# Edits to a nanobody against a Deinococcus phospholipase

Target, a phospholipase from Deinococcus (possibly one domain of it): MNLKMILPAALLTLTLAACSSTQVPGADIQSGISAEDQALLQELEANQPEVAQSFREALKQSAEADGQIAIEPQNALMVSIALGSMSNYNSYYSRRGSYPQFNWGRDGCSAPGWVSTIFGDANSRFRNACNQHDFGYRNYRKFGMANEWNRLKIDSKFYSNMLSICSSNYAWYNPLRYACNKSAEAYHAAVRAAGWYHYY

Starting binder, a nanobody numbered sequentially rather than by an antibody scheme: QVQLVESGGGLVQSGDSLRLSCTASGRTFGVVSMGWYRQAPGKRRELVADIMRGGLTVYADSVKGRFTISRDNTKDTVYLQMNSLKPEDTAVYYCNAWDFREKEYYWGKGTQVTVSS

Predicted starting complex, target first:
């Protein structure tokens, strides 16, 4: 049985809906956006619309400023590790001996003391997200790509990753999910407010 | 090095209001989180409220709706407005600051709040 026969009109409608909405308002900036930036934007739009709005605005400014910079293959790989999935980062980390061009240093997590009063050992819970965030900061600096636009991307991925850790560990009805999400907000707020000390 | 100085404590009646302030001085650039903990006699020190530089706040359940934390980043000062005070709010109130860059915590010497019946 051909899957296309079940939805010829619906698939055509989805295709036509995609075509009729091929020019989503503001979509013109997406033509120059990397696959990783697109994936991050989708992730934020699904879960954090206010952060997504800030990210869309920053993408627009970056496209206007950086649209003419050639993407070197090593830059593209570095970006895919920093802004890709945590499992993708973990896979490359396990093979880091084959990628000595990257800085694999890790400092772990830190948070305000009150986080432990609402959520316990949040540093351990978020370690994977923190490790990828450290990679992002260290390597964007190493590759000469450190700026506030890119820091926003790295910090936004960090936040999205922590929210994913929370949803993977706690059902929507579990009070610990709320505490986990609140803790993630604190880590994100910290790097937004003062992460530039470590980034530059 | 960050130094914290609290003020505004005192003796008040149940139902009264009081406003605490805490000013940070020294190398405060990295201070992202400032807030208040309290310790009543014979009890452990507990979180009351915290505010981060970007405006994110957290409150203990026992004070939600009665206490309000705010921050003036230009003065490196945090305020705790305490309304509808109860005898159970009697404690020494400690200012706390967390320096993100140095990964250090700083504490004030504390200010006594006493709420009589």
């Amino acid at each position: 049985m051909n899957l296309k026969m079940i939805l010829p009109a619906a698939l055509l409608t989805l295709t036509l809906a995609a075509c009729s909405s091929t020019q989503v308002p503001g979509a013109d900036i997406q033509s120059g956006i990397s696959a990783e930036d697109q994936a991050l934007l989708q992730e934020l739009e699904a879960n954090q619309p206010e952060v997504a709005q800030s990210f869309r605005e920053a993408l627009k400014q970056s496209a206007e400023a950086d649209g003419q910079i050639a993407i070197e293959p090593q830059n593209a790989l570095m970006v895919s590790i920093a802004l890709g999935s945590m499992s993708n980062y973990n896979s490359y980390y396990s093979r880091r001996g084959s990628y000595p061009q990257f800085n694999w240093g890790r400092d772990g997590c830190s948070a305000p003391g009150w986080v432990s009063t609402i959520f316990g050992d949040a540093n351990s819970r978020f370690r994977n997200a923190c490790n990828q965030h450290d990679f992002g900061y260290r390597n964007y600096r190493k590759f000469g790509m450190a700026n506030e636009w890119n820091r926003l991307k790295i910090d936004s991925k960090f936040y999205s990753n922590m929210l994913s850790i929370c949803s993977s560990n706690y059902a929507w009805y579990n009070p610990l999910r709320y505490a986990c999400n609140k803790s993630a907000e604190a880590y994100h707020a910290a790097v937004r407010a003062a992460g530039w000390y470590h980034y530059y | 090095q960050v130094q914290l100085v609290e003020s505004g404590g005192g003796l008040v009646q149940s139902g009264d209001s009081l406003r605490l302030s805490c000013t940070a001085s020294g190398r405060t650039f990295g201070v992202v989180s400032m807030g208040w903990y309290r310790q009543a006699p014979g009890k452990r020190r507990e979180l009351v409220a915290d505010i981060m530089r970007g405006g994110l706040t957290v409150y203990a359940d026992s004070v939600k709706g009665r206490f309000t934390i705010s921050r003036d980043n230009t003065k490196d000062t945090v305020y705790l407005q305490m309304n509808s005070l109860k005898p159970e709010d009697t404690a020494v109130y400690y200012c706390n600051a967390w320096d993100f860059r140095e990964k250090e915590y700083y504490w004030g010497k504390g200010t006594q709040v006493t709420v009589s019946s």

All structures and binding outcomes here are computed rather than measured.

## Trial 1: W98I

Probably, W98I leaves the binder holding the target far less tightly than the starting design does. In the binder's CDR3, W98 lies against the target's S110–P112 loop and A190, and hydrogen-bonds to the backbone of A111. With isoleucine, no reliable complex is modelled. This smaller side chain has neither a flat ring nor a hydrogen-bond donor, and either absence could matter.

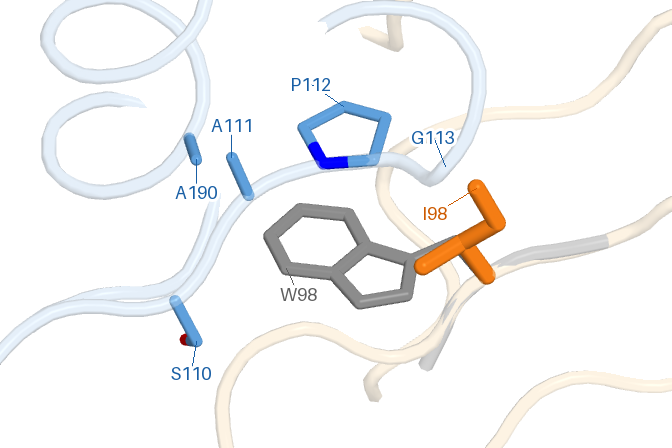
W98I, laid onto the earlier design's pose, near target S110–G113 and A190, with the old side chain gray, the new one orange and target residues blue. The close-ups each come from a single predicted structure, whose polar contacts are dashed; the discussion ignores those that don't recur across predictions.

## Trial 2: F100N

F100N is a large predicted loss for binding. The binder's F100, also in CDR3, rests on a largely nonpolar helical patch formed by target A190, V191, A194, G195 and H198. The asparagine variant has no dependable placement on the target, plausibly because a short polar amide covers this surface poorly. The starting design is kept.

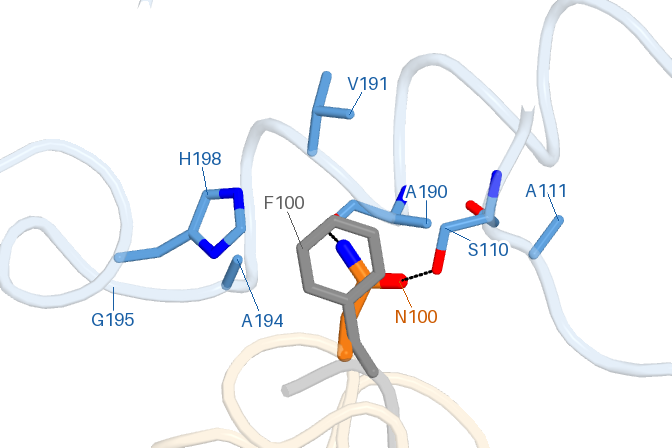
F100N with target S110, A111, A190, V191, A194, G195 and H198.

## Trial 3: D50H, G54R and Y105D

For binding to the target, D50H, G54R and Y105D together are predicted to be beneficial. In CDR2, H50 keeps the contact that D50 makes with target W114 but loses its hydrogen bond. R54 reaches target R192 and A193, where glycine has no lasting contact, although this brings two positive charges close together. In CDR3, Y105 contacts target P112 and G113 and hydrogen-bonds to the A111 backbone, whereas D105 only grazes G113.

Elsewhere, binder S33 gains a hydrogen bond to target W114, binder M52 trades P112 for W114, and binder W98 leaves A190. No single edit can be credited, and all three are carried forward.

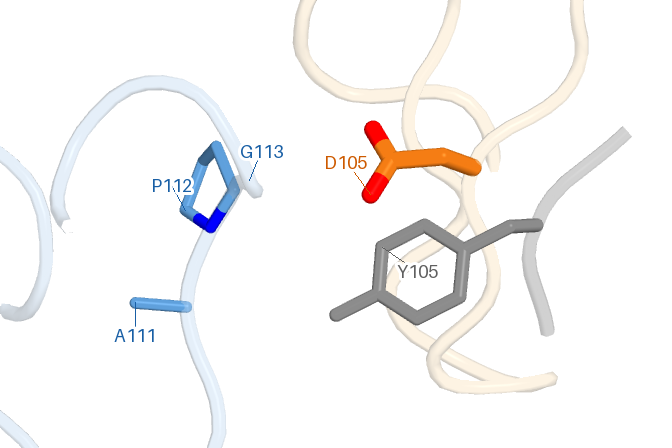
Y105D with target A111, P112 and G113.

## Trial 4: W98V

With W98V applied, binding is presumably much reduced relative to the best design so far. Binder W98 still covers target S110–P112 and bonds to the A111 backbone, while the valine variant yields no trustworthy pose. As with isoleucine, a branched hydrophobic group seems an inadequate substitute for the indole ring.

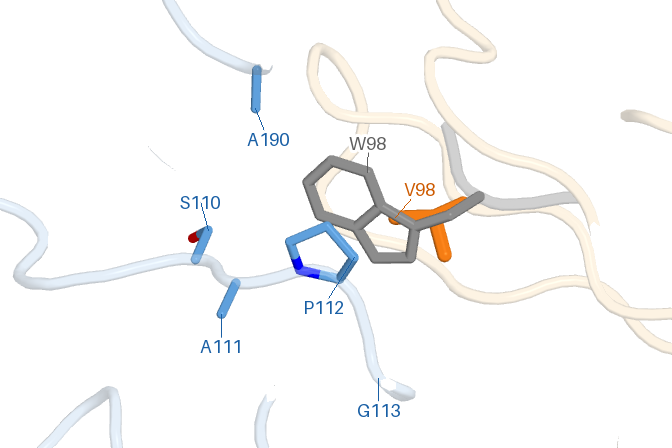
W98V with target S110–G113 and A190.

## Trial 5: F29E, H50Y and F100Y

In the prediction, F29E, H50Y and F100Y together make the binder bind the target far worse. In CDR1, E29 gives up the contact that F29 makes with target Y197. Y50 still touches target W114, and Y100 covers the same helical patch as F100. The lost contact, the added bulk at 50 or a hydroxyl on a nonpolar surface could each contribute, but the trial cannot separate them. None is retained.

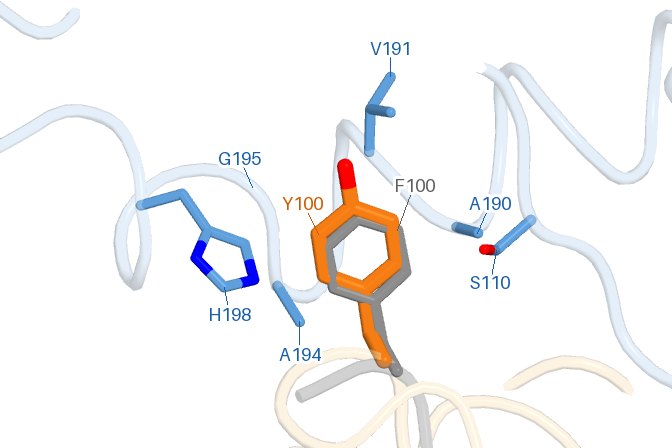
F100Y with target S110, A190, V191, A194, G195 and H198.

## Trial 6: F29G

F29G probably leaves the binder holding the target more tightly. The contact between the binder's phenyl ring and target Y197 gives way to a hydrogen bond from the G29 backbone to the same residue. Glycine's small size and flexibility may let CDR1 present its main chain to the tyrosine. The edit joins the best design so far.

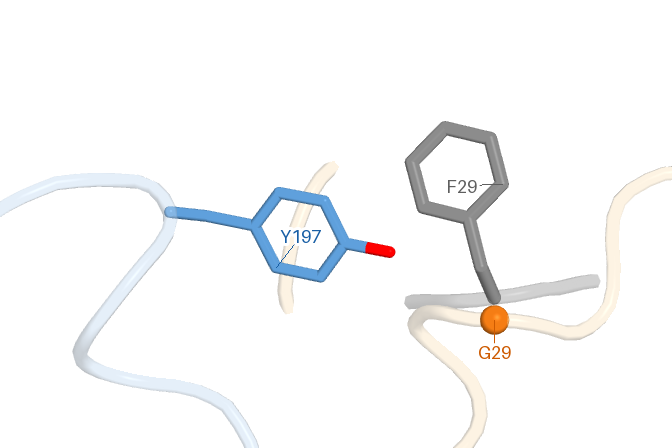
F29G with target Y197.

## Trial 7: H50Y

H50Y on its own is a large predicted loss for binding. Binder H50 sits against target W114, and with tyrosine the complex can no longer be modelled with confidence. The longer side chain may crowd the tryptophan, although Y50 does reach it in trial 5, so outright exclusion is unlikely. Histidine stays.

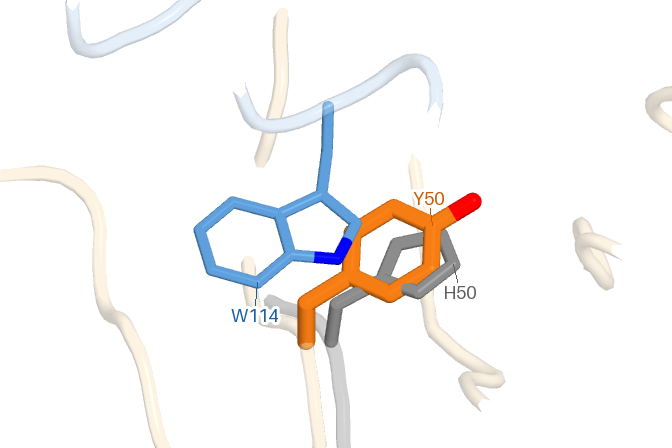
H50Y with target W114.

## Trial 8: L56F

For binding to the target, L56F is expected to be strongly detrimental. In CDR2, L56 contacts target K182, E185 and A186. F56 keeps these and adds W114, to which binder H50 also gains a hydrogen bond. However, the backbone hydrogen bonds from binder G29 to target Y197 and from binder T57 to target K182 disappear. The larger ring may shift the binder at a cost that outweighs its new contact, and leucine is kept.

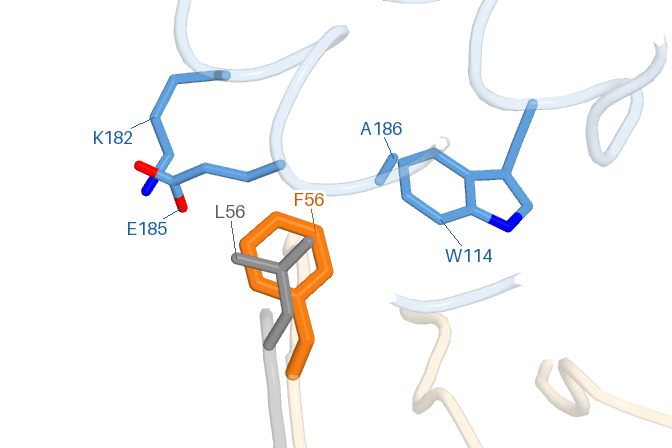
L56F with target W114, K182, E185 and A186.

## Trial 9: W98Q

With W98Q applied, binding is presumably far weaker. Glutamine could in principle donate the hydrogen bond that binder W98 makes to the target's A111 backbone, yet no reliable pose emerges. A donor alone therefore seems insufficient without a broad ring against target S110–P112.

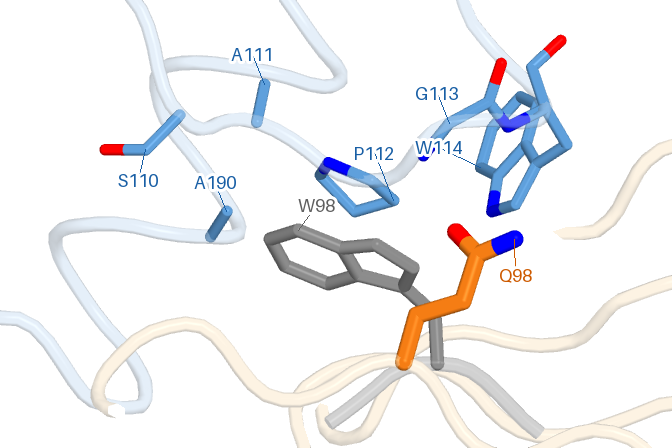
W98Q with target S110–W114 and A190.

## Trial 10: M52F, R54G and L56F

Together, M52F, R54G and L56F are predicted to make the binder bind far worse. Beforehand, binder M52 spans target W114, A186, A189 and A190, binder R54 lies against R192, and binder L56 meets K182, E185 and A186. The variant's placement is too uncertain to assign new contacts. Because L56F is already unfavorable alone, the result says little about the other two edits, and all are dropped.

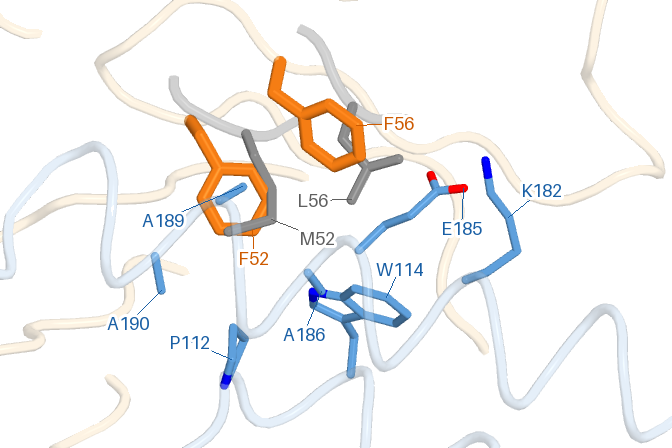
M52F and L56F with target P112, W114, K182, E185, A186, A189 and A190.

## Trial 11: D105N

Probably, D105N leaves the binder holding the target far less tightly. Both side chains only brush target G113. Elsewhere, binder Y37 and the F100 backbone gain hydrogen bonds to target T117 and H198, respectively, and binder L47 reaches target I118. Binder S33 loses target P112, and binder T57 loses its bond to target K182. The local contacts do not explain the result. The negative charge may matter indirectly, and aspartate is retained.

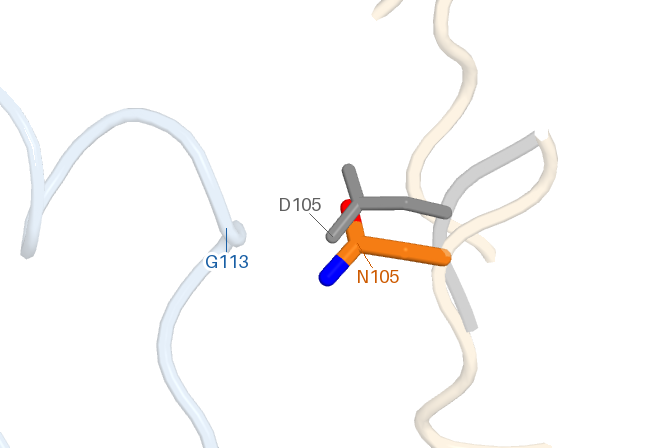
D105N with target G113.

## Trial 12: K103Q

K103Q is a predicted gain for binding. In CDR3, K103 both presses against target S110 and hydrogen-bonds to it, while Q103 keeps only the hydrogen bond. Binder L56 meanwhile exchanges target A186 for W114. A neutral amide may supply the bond without the cost of partly burying a charge, though the contacts do not establish this. The edit is carried forward.

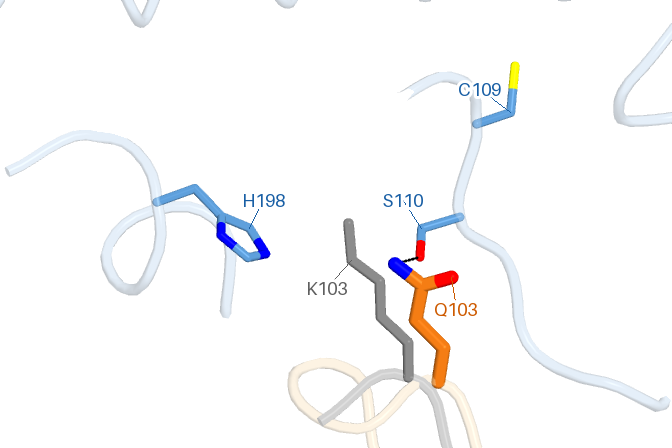
K103Q with target C109, S110 and H198.

## Trial 13: F100G

For binding to the target, F100G is predicted to be highly detrimental. The binder's ring no longer covers the patch from target A190 to H198, and only a backbone hydrogen bond to H198 takes its place. Binder L47 gains target I118, but binder R53, L56 and W98 lose nonpolar contact with target A193, W114 and S110, respectively. Together with F100N, this suggests that the patch needs a large hydrophobic side chain.

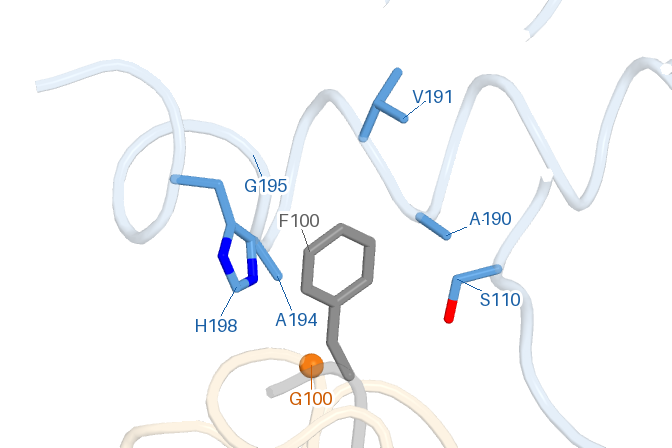
F100G with target S110, A190, V191, A194, G195 and H198.

## Trial 14: V31I

With V31I applied, binding is presumably maintained at about the same level. Neither side chain at this CDR1 position makes a persistent contact with the target, so the extra methylene likely has little to act on. The best design so far keeps valine.

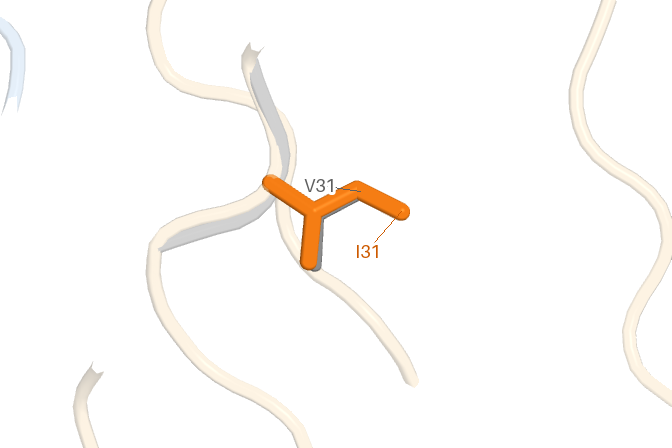
V31I, with no target residue close enough to be drawn.

## Trial 15: D105Y

D105Y is modelled as making the binder bind far worse. Binder D105 has only a glancing contact with target G113, and restoring the original tyrosine leaves no credible pose. Y105 contacts target A111–G113 in the starting design, so its fit may depend on the other edits made since. Aspartate outperforms both tyrosine and asparagine, which points to its charge rather than size alone.

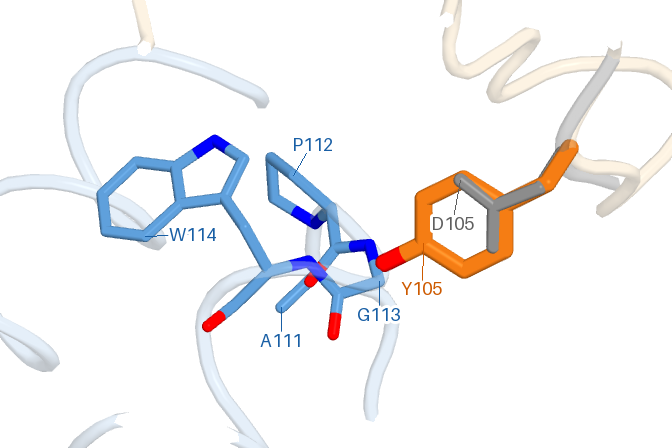
D105Y, laid onto the earlier design's pose, with target A111–W114.

## Trial 16: R53S

R53S probably leaves the binder holding the target less tightly. In CDR2, R53 lies along target A193 and hydrogen-bonds to its backbone, whereas S53 makes only marginal contact there. Serine appears too short to provide either the nonpolar stem or the distant donor of arginine, which is kept.

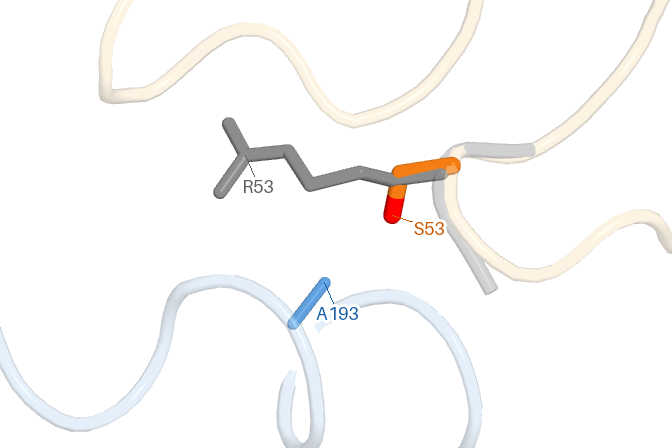
R53S with target A193.

## Trial 17: W98H

W98H is a large predicted loss for binding. Binder H98 still touches target A111 and P112, but it hydrogen-bonds to the backbone of S110 instead of A111. New hydrogen bonds link binder Y37 to target T117 and the backbones of binder F100 and R101 to target H198. Those from binder G29, T57 and Q103 to target Y197, K182 and S110, respectively, are lost. The smaller ring seems to seat the binder differently, and tryptophan is retained.

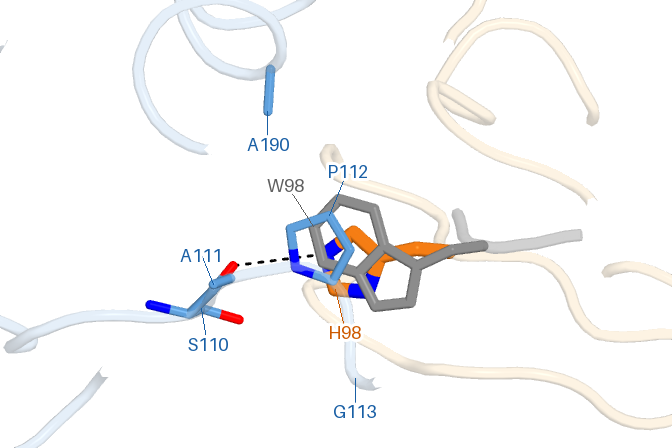
W98H with target S110–G113 and A190.

## Trial 18: M52L, T57S and R101D

For binding to the target, M52L, T57S and R101D together are expected to be strongly detrimental. Beforehand, binder M52 bridges target P112, W114, A186, A189 and A190, the binder's T57 backbone bonds to target K182, and binder R101 rests against target Y197. No dependable complex is obtained for the variant. Branching at 52, altered backbone preferences at 57 or charge reversal at 101 could be responsible, and none is adopted.

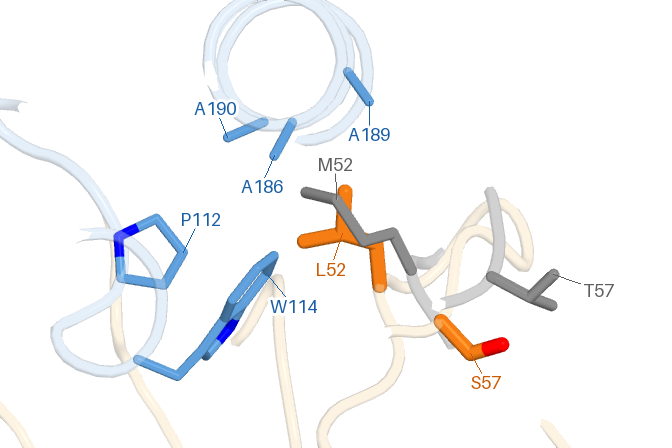
M52L and T57S with target P112, W114, A186, A189 and A190.

## The resulting design

The best design overall comes from trial 12 and carries F29G, D50H, G54R, K103Q and Y105D. It is predicted to bind far better than the starting design, with a confidently modelled interface.

Final sequence: QVQLVESGGGLVQSGDSLRLSCTASGRTGGVVSMGWYRQAPGKRRELVAHIMRRGLTVYADSVKGRFTISRDNTKDTVYLQMNSLKPEDTAVYYCNAWDFREQEDYWGKGTQVTVSS

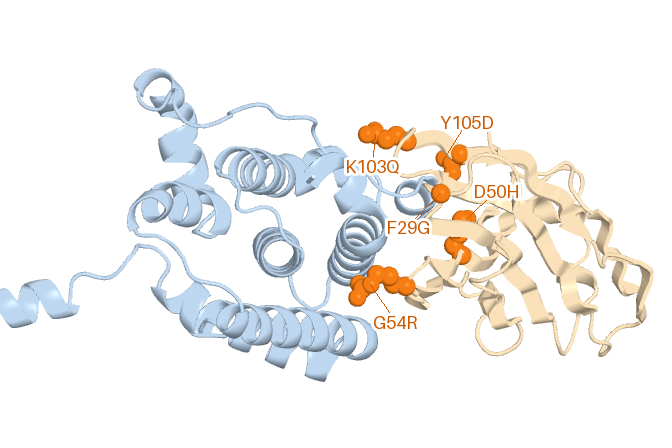
The whole final complex, with the target pale blue, the binder pale orange and side chains that differ from the start as orange spheres.

## What the target wants from a binder

The predictions favor two aromatic anchors in the binder's CDR3. Tryptophan at 98 covers the target's S110–P112 loop and bonds to the A111 backbone, and none of isoleucine, valine, glutamine or histidine can replace it. Phenylalanine at 100 covers the helical patch from target A190 to H198, where asparagine and glycine fare poorly.

Target W114 is surrounded by binder S33, Y37, L47, H50, M52, L56 and V58. Here the predictions favor moderate size, with histidine over tyrosine at 50 and leucine over phenylalanine at 56. Binder M52 also reaches the target's helical alanines, but neither it nor R54 is tested alone.

Around this core, the favored binder residues are glycine at 29 for a backbone bond to target Y197, arginine at 53 for its reach to the target's A193 backbone, and neutral glutamine at 103 for a bond to target S110. Aspartate is preferred at 105 despite minimal contact.

The changes to avoid are shrinking either anchor, adding bulk beside target W114 and removing the charge at binder position 105. New contacts do not guarantee better predicted binding, since several variants gain them while losing the binder's T57 backbone bond to target K182, and they fare far worse.